Mutating a nanobody against a TfoX/Sxy family protein

The target is a TfoX/Sxy family protein from Actinomycetes, or possibly one domain of it. The site is an acidic, mostly helical surface bordered by loops, and the binder is a 120-residue nanobody.

Target sequence: MAYDEVLADRVREQLEPEGVAAKKMFGGITFMLQGNALANVYEEGLMVRVGPDGMDDALARPGARPFVFRGKEQKGWVVLAEEILDDDVLEDWLTWAMEVTAELPPK

Starting nanobody: QVKLQQSGGGLVQPGGSLRLSCAASESTSNALLLGWYRQAPGNQRELVATIFRSGGLIYADSVKGRFTISRDNAKNTVYLQMNNLEPGDTAVYYCNLRLREDEYSSRRYWGQGTQVTVSS

Here is the predicted structure of the unmutated complex.
């Protein structure tokens, strides 16, 4: 599988009731709030939007790493490994991601 | 723990307005989010609106432009102003809030529900 379907189902269960849509993309699932991506499940990890201002606080938490694509850090995003995401931790990260993403203009 | 007391529902004609209130027994100033959901008979509970601590907003497409969520932290209260009500808005409306419990976790609390009926 190109992504962790169990992790994706866990994320969907928490986000779908909150008005977040899931969209299958090449290699993973992207979660969209009012047209803006807030999370993505790809391979064995979860990427979440915390925004540029949230990066320092997010990276101080256990298991969070900067999202790097083609050797370049994607500001405002962190990657989380599944093994550190029990339900309470996952819920907290997703609530944070929703808050940040809800500040963005709808698309 | 935290108790949410709802008020403001009732019977209203199509095109009318209602304002729902939801008062918390503890401070809401640091609530991560406050929200309104609704459930009609035979349907699943659905999102109506959410307001985050940051001021960010979510509205269901079915209520955009007609409903407004707001908060008054001095009164620990969240409101839903509902204008231009339609029969399809008939439901039990539930408020909720999410409070941080510890460093990395939070808990959601629900109100008792308030009936809104839109009928001529």
């Amino acid at each position: 599988m190109a992504y962790d379907e169990v992790l994706a189902d866990r994320v969907r269960e928490q986000l779908e009731p909150e008005g977040v849509a899931a969209k299958k993309m090449f290699g993973g699932i992207t979660f969209m709030l009012q047209g803006n991506a807030l999370a993505n499940v790809y391979e064995e990890g979860l990427m979440v939007r915390v925004g540029p201002d949230g990066m320092d606080d997010a990276l101080a938490r256990p298991g969070a790493r900067p999202f790097v694509f083609r050797g370049k850090e994607q500001k405002g995003w962190v990657v989380l490994a599944e093994e550190i995401l029990d339900d309470d931790v996952l819920e907290d990260w997703l609530t944070w991601a929703m808050e940040v993403t809800a500040e963005l203009p709808p698309k | 723990q935290v108790k949410l007391q709802q008020s403001g529902g009732g019977l209203v004609q199509p095109g009318g307005s209602l304002r729902l209130s939801c008062a918390a027994s503890e401070s809401t100033s640091n609530a991560l989010l406050l929200g309104w959901y609704r459930q009609a008979p035979g349907n699943q509970r659905e999102l109506v609106a959410t307001i985050f601590r940051s001021g960010g907003l979510i509205y269901a497409d079915s209520v955009k432009g007609r409903f407004t969520i707001s908060r008054d932290n001095a009164k620990n209260t969240v409101y839903l102003q509902m204008n231009n009500l339609e029969p399809g808005d008939t439901a039990v409306y539930y408020c909720n809030l999410r409070l941080r419990e510890d460093e990395y976790s939070s808990r959601r609390y629900w109100g008792q529900g308030t009936q809104v009926t839109v009928s001529s």

Numbering runs sequentially along each chain, not by an antibody scheme. Every structure and binding outcome here is computed rather than measured.

At the start, the binder's CDR3 loop meets target D88, E91, D92 and T95. CDR2 covers target M98, E99, A102 and E103, while the framework reaches target E18. Each trial mutates the current lead, the best design so far.

1. Does the nanobody bind better with T28I+G56A+R98L? Result: Yes, it is predicted to. In CDR2, A56 rests against target A102, which glycine only grazed. L98 stays against target E91 and T95 but gives up the E91 salt bridge, and binder R108 forms one instead. Position 28 has no lasting contact either way. The added methyl at 56 may improve the fit, though no mutation is tested alone. All three enter the current lead.

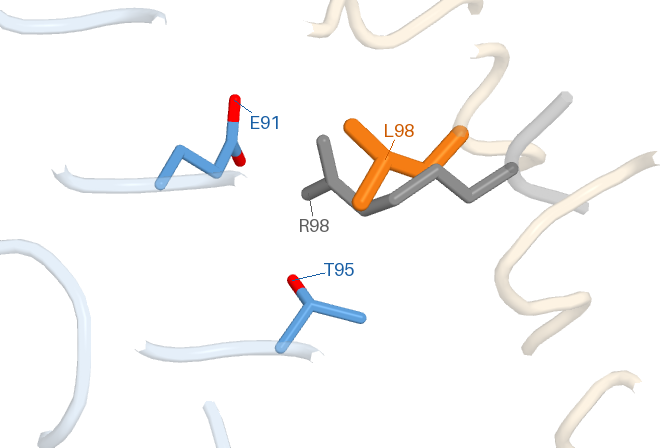
R98L beside target E91 and T95, with the old side chain in gray, the new one in orange and target residues in blue. Dashes in these pictures mark polar contacts in a single prediction; the description keeps to bonds found in a majority of the models.

2. Should we expect E103D+S105Q to leave binding intact, or change it? Result: Change it, for the better, in the prediction. Binder Q105 keeps serine's contact with target D88 but not with V89, which binder D103 now brushes. Binder S106 also settles against target D92, so a better-seated CDR3 may explain the gain. Both mutations carry forward.

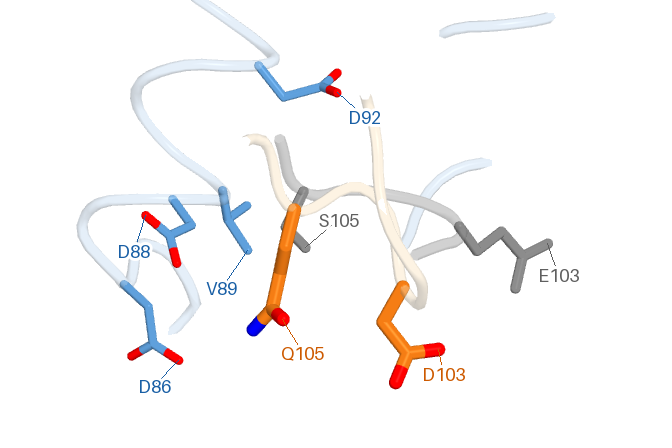
S105Q and E103D with target D86, D88, V89 and D92.

3. Is L32D+L57I neutral for binding? Result: No, it is predicted to be highly detrimental. In CDR1, L32 lay lightly against target D92 and T95. Aspartate puts a negative charge beside D92, and repulsion is a plausible cost. In CDR2, I57 loses leucine's faint contact with target A102. The current lead stays.

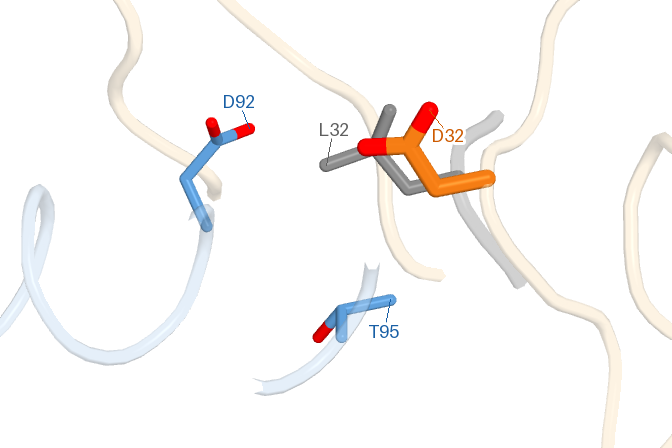
L32D with target D92 and T95.

4. Does S29F+L98R improve binding? Result: Yes, modelled binding is better. Where leucine offered only nonpolar contact, the restored R98 forms salt bridges with target E18 and E91 and a hydrogen bond to T95. Binder S106 gains a hydrogen bond to target E91, while binder R108 loses its bridge to E18. Position 29 stays off the target, so arginine is the likelier contributor, with a richer network than it had at the start. Both mutations join the current lead.

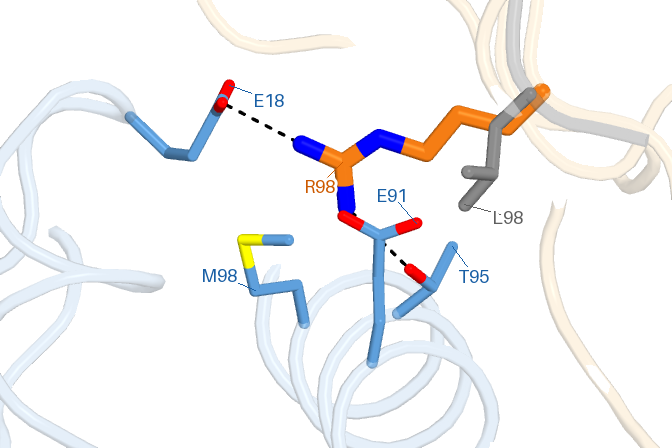
L98R with target E18, E91, T95 and M98.

5. Will L32I+F52V+R100V leave binding intact, or change it? Result: Change it, with a large predicted loss. The ring of binder F52 spanned target M98, E99 and A102, but the smaller valine reaches only A102. V100 loses the salt bridge to target D92, and I32 remains peripheral. Binder S54 also lets go of target E99. Any of these losses could matter, and the mutations are dropped.

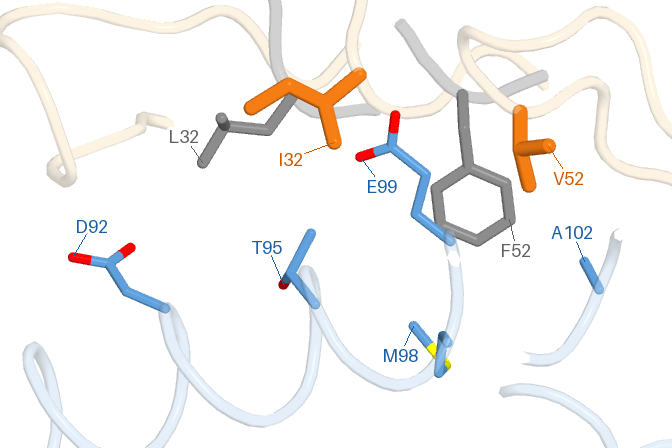
F52V and L32I with target D92, T95, M98, E99 and A102.

6. Is L33Q+R53Q+D103W a neutral change? Result: No, predicted binding is far worse. Binder Q33 trades leucine's contact with target T95 for a hydrogen bond to E18. Q53 gains a backbone hydrogen bond with target E99, and W103 merely skims target R61 and P62. Binder S106 loses its hold on target E91. The new polar contacts apparently do not repay the losses, and the current lead stands.

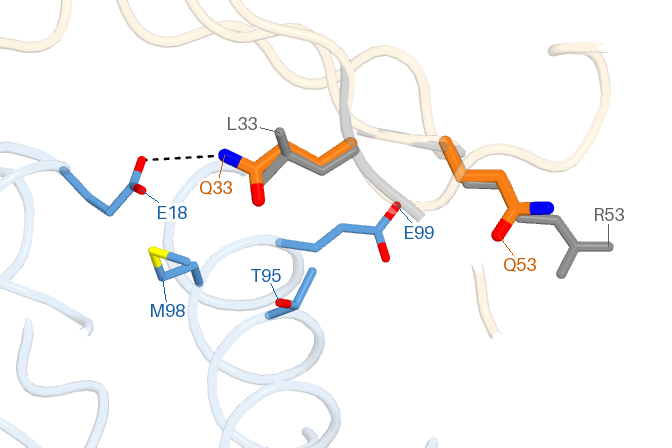
L33Q and R53Q with target E18, T95, M98 and E99.

7. Does the nanobody bind better with S54Q+S106H? Result: No, it is predicted to bind far worse. Q54 touches target E103 but lacks serine's hydrogen bonds to target E99 and E103. H106 bonds to target D92 and T95 in place of D88 and E91, and binder R100 loses its bridge to D92. Small hydroxyl side chains may suit these close approaches better. Neither mutation is kept.

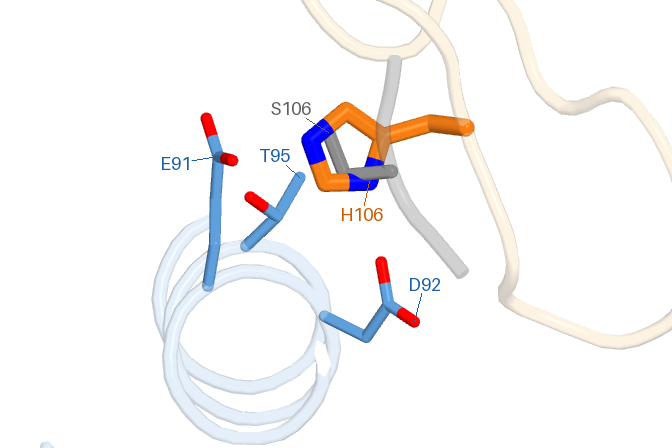
S106H with target E91, D92 and T95, the old binder overlaid on the new pose.

8. Should we expect R98G+S106P to preserve binding, or change it? Result: Change it, much for the worse, in the model. Glycine removes all of arginine's contacts with target E18, E91 and T95. Proline, which has neither a backbone NH nor a hydroxyl, loses the hydrogen bonds to target D88 and E91. Both probably weaken CDR3's grip, and both are discarded.

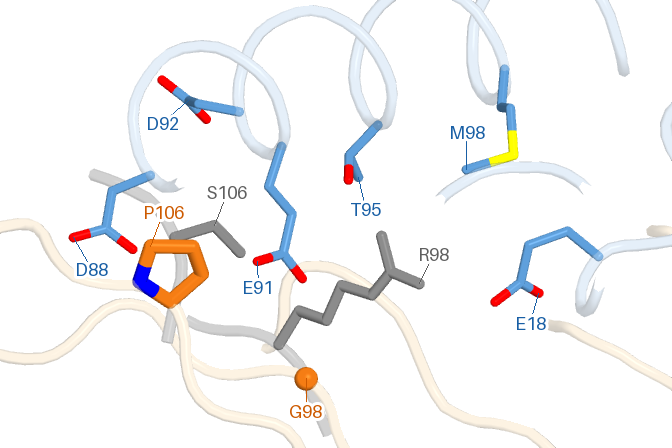
S106P and R98G with target E18, D88, E91, D92, T95 and M98.

9. Is S106A+R108Y neutral as far as binding goes? Result: No, it is predicted to be detrimental. A106 keeps the backbone bond to target D88 but loses the hydrogen bond to E91. Y108 replaces a salt bridge to target E91 with a hydrogen bond. Much of the arrangement survives, which may be why the drop is milder than in trial 8. The current lead is unchanged.

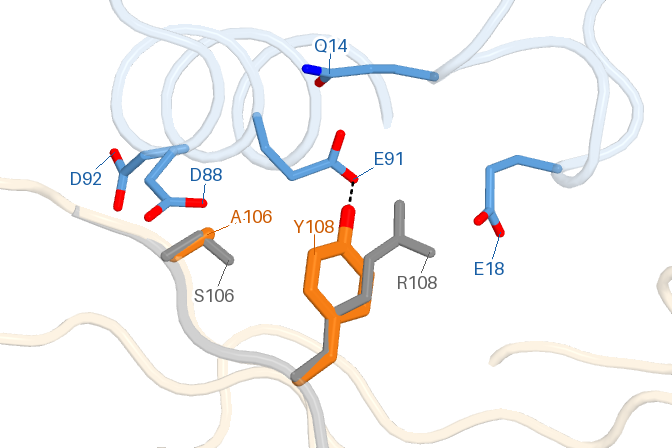
S106A and R108Y with target Q14, E18, D88, E91 and D92.

10. Does L32S+L33F improve binding? Result: No, computed binding is far worse. Binder F33 extends beyond target T95 to E18 and M98, while S32 remains marginal. Meanwhile, binder S54 loses its contacts with target E99. The larger ring may gain its extra contact at the expense of CDR2's position. The pair is set aside.

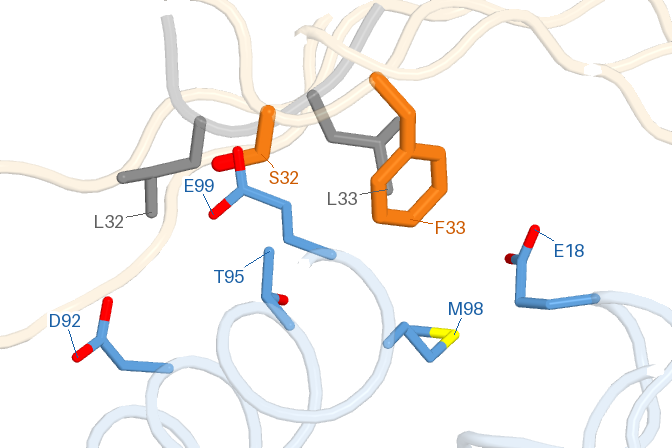
L33F and L32S with target E18, D92, T95, M98 and E99.

11. Will L32Y+R98H leave binding intact, or change it? Result: Change it, with a steep predicted decline. Y32 reaches further than leucine, hydrogen bonding to the backbone of target D92 and W96. H98 lies against target E91 and T95 but makes none of arginine's salt bridges, and binder S106 loses its bonds to D88 and E91. The CDR3 losses seem to outweigh the gains, so the current lead stays.

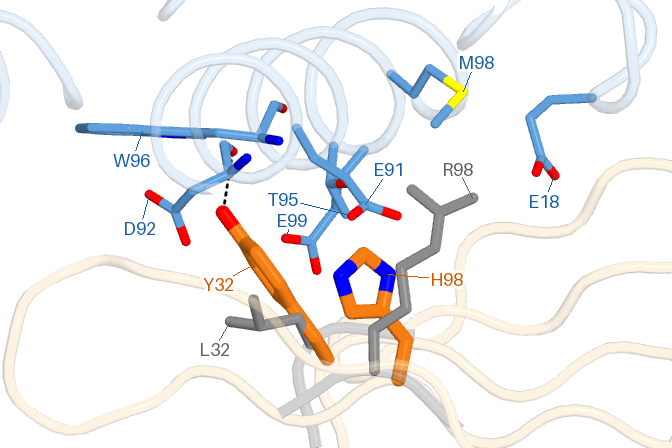
R98H and L32Y with target E18, E91, D92, T95 and W96.

12. Is S54Y+S106Y a neutral change? Result: No, the model finds it highly detrimental. Y54 leans on target E103 without serine's hydrogen bonds. Y106 leaves target D88 and E91 for D92 and T95. As in trial 7, bulkier residues find other contacts that appear to be poor substitutes. Neither carries forward.

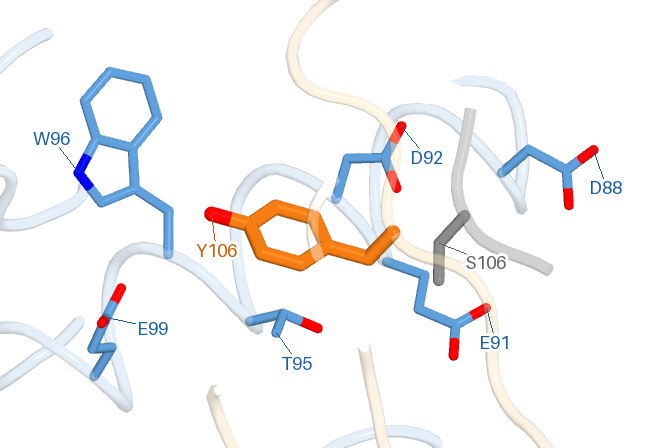
S106Y with target D88, E91, D92, T95, W96 and E99.

13. Does the nanobody bind better with S54Y+R100H? Result: No, it is expected to bind far worse. This time Y54 keeps the backbone bond with target E99, but the side-chain bonds to target E99 and E103 still go. H100 offers target D92 a hydrogen bond in place of a salt bridge. Weaker pairing with these acids is a likely cause, and the current lead stands.

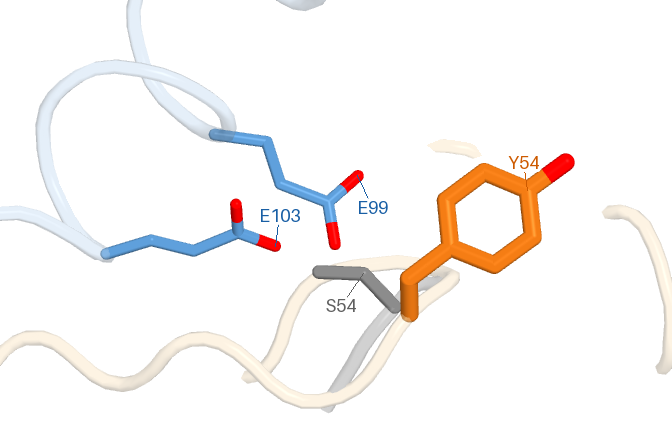
S54Y with target E99 and E103.

14. Should we expect A56G+R100I to leave binding intact, or change it? Result: Change it, with predicted binding much worse. Without its methyl, position 56 only grazes target A102. I100 loses the bridge to target D92, and binder S54 loses a hydrogen bond to E99. Removing R100 also takes a positive charge away from target R61, but any relief seems too small to compensate. Both mutations are dropped.

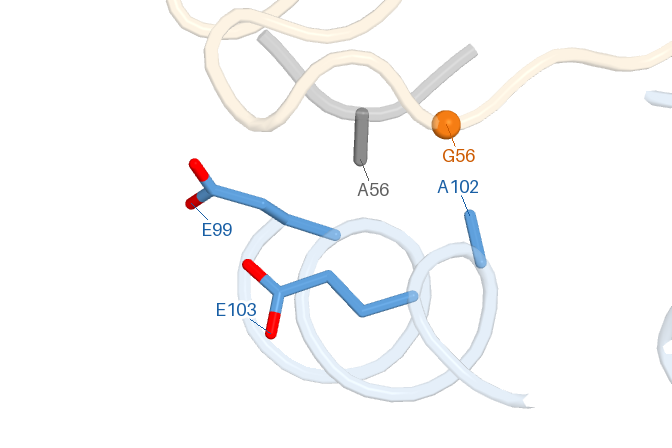
A56G with target E99, A102 and E103.

15. Is F52M+L57Y+Y104R neutral for binding? Result: No, it is predicted to be very harmful. M52 holds target M98 and E99 but loses A102, and position 57 stays at the margin. R104 gives up tyrosine's contact with target R61 and only brushes D88 and E91. An added positive charge may do little without a well-placed partner. The current lead remains.

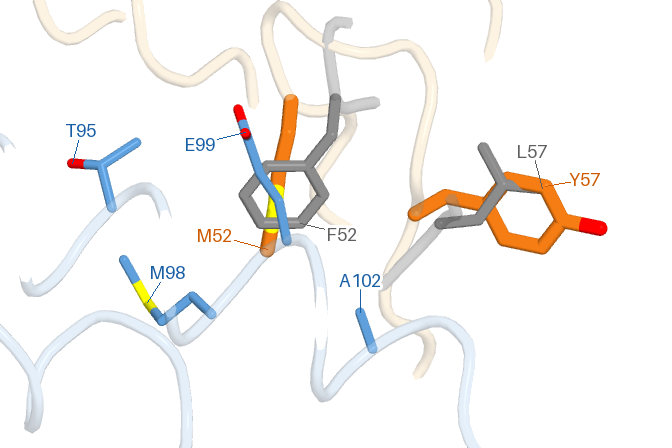
F52M and L57Y with target T95, M98, E99 and A102.

16. Does L32F+L57W improve binding? Result: No, modelled binding is far worse. F32 sits more fully against target T95 than leucine did, and W57 hardly reaches target Q34. These local contacts do not explain the drop. The cause may lie elsewhere, as binder S54, R98 and S106 lose bonds to target E99, E18 and D88, respectively. Neither mutation is kept.

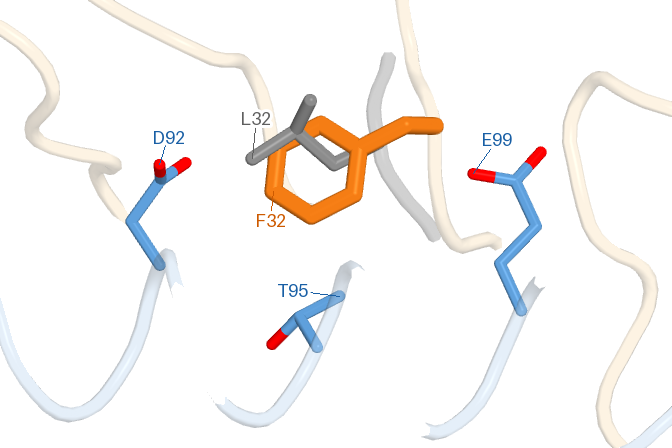
L32F with target D92, T95 and E99.

The best design is the one from trial 4, which carries T28I+S29F+G56A+E103D+S105Q, with R98 back in place. It is predicted to bind far better than the starting nanobody, and its interface is modelled with confidence.

Final sequence: QVKLQQSGGGLVQPGGSLRLSCAASESIFNALLLGWYRQAPGNQRELVATIFRSGALIYADSVKGRFTISRDNAKNTVYLQMNNLEPGDTAVYYCNLRLREDDYQSRRYWGQGTQVTVSS

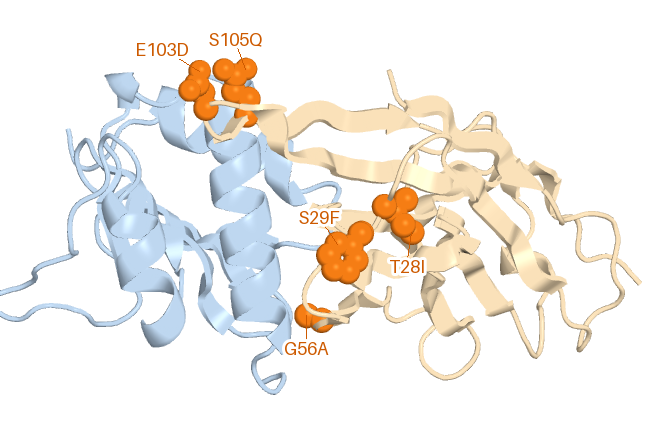
The whole final complex, with the target in pale blue, the binder in pale orange and side chains that differ from the start as orange spheres.

What does this target want from a binder? The predictions favor arginines placed against its acids: binder R98 at target E18 and E91, R100 at D92, and R108 at E91. Leucine at 98 appears in one improved design, but the best has arginine. They also favor small hydrogen-bonding residues, with binder S54 at target E99 and E103, and binder S106 at target D88 and E91.

Around this polar network, the models prefer snug nonpolar contacts: binder F52 across target M98, E99 and A102, binder A56 at target A102, and binder L33 at target T95. Binder Y104 and Q105 rest on target R61 and D88, respectively. Binder Y37 and L47 meet target E18, and binder I58 meets target L33, though those three positions go untested.

The predictions argue against enlarging binder S54 or S106, removing the charge at 100, or placing an acid beside target D92. Every design that replaces binder L32 or L57 also fares poorly, despite their light contacts. Because the mutations always come in groups, these preferences are inferences, but new contacts repeatedly fail to improve predicted binding when the serines lose their hydrogen bonds.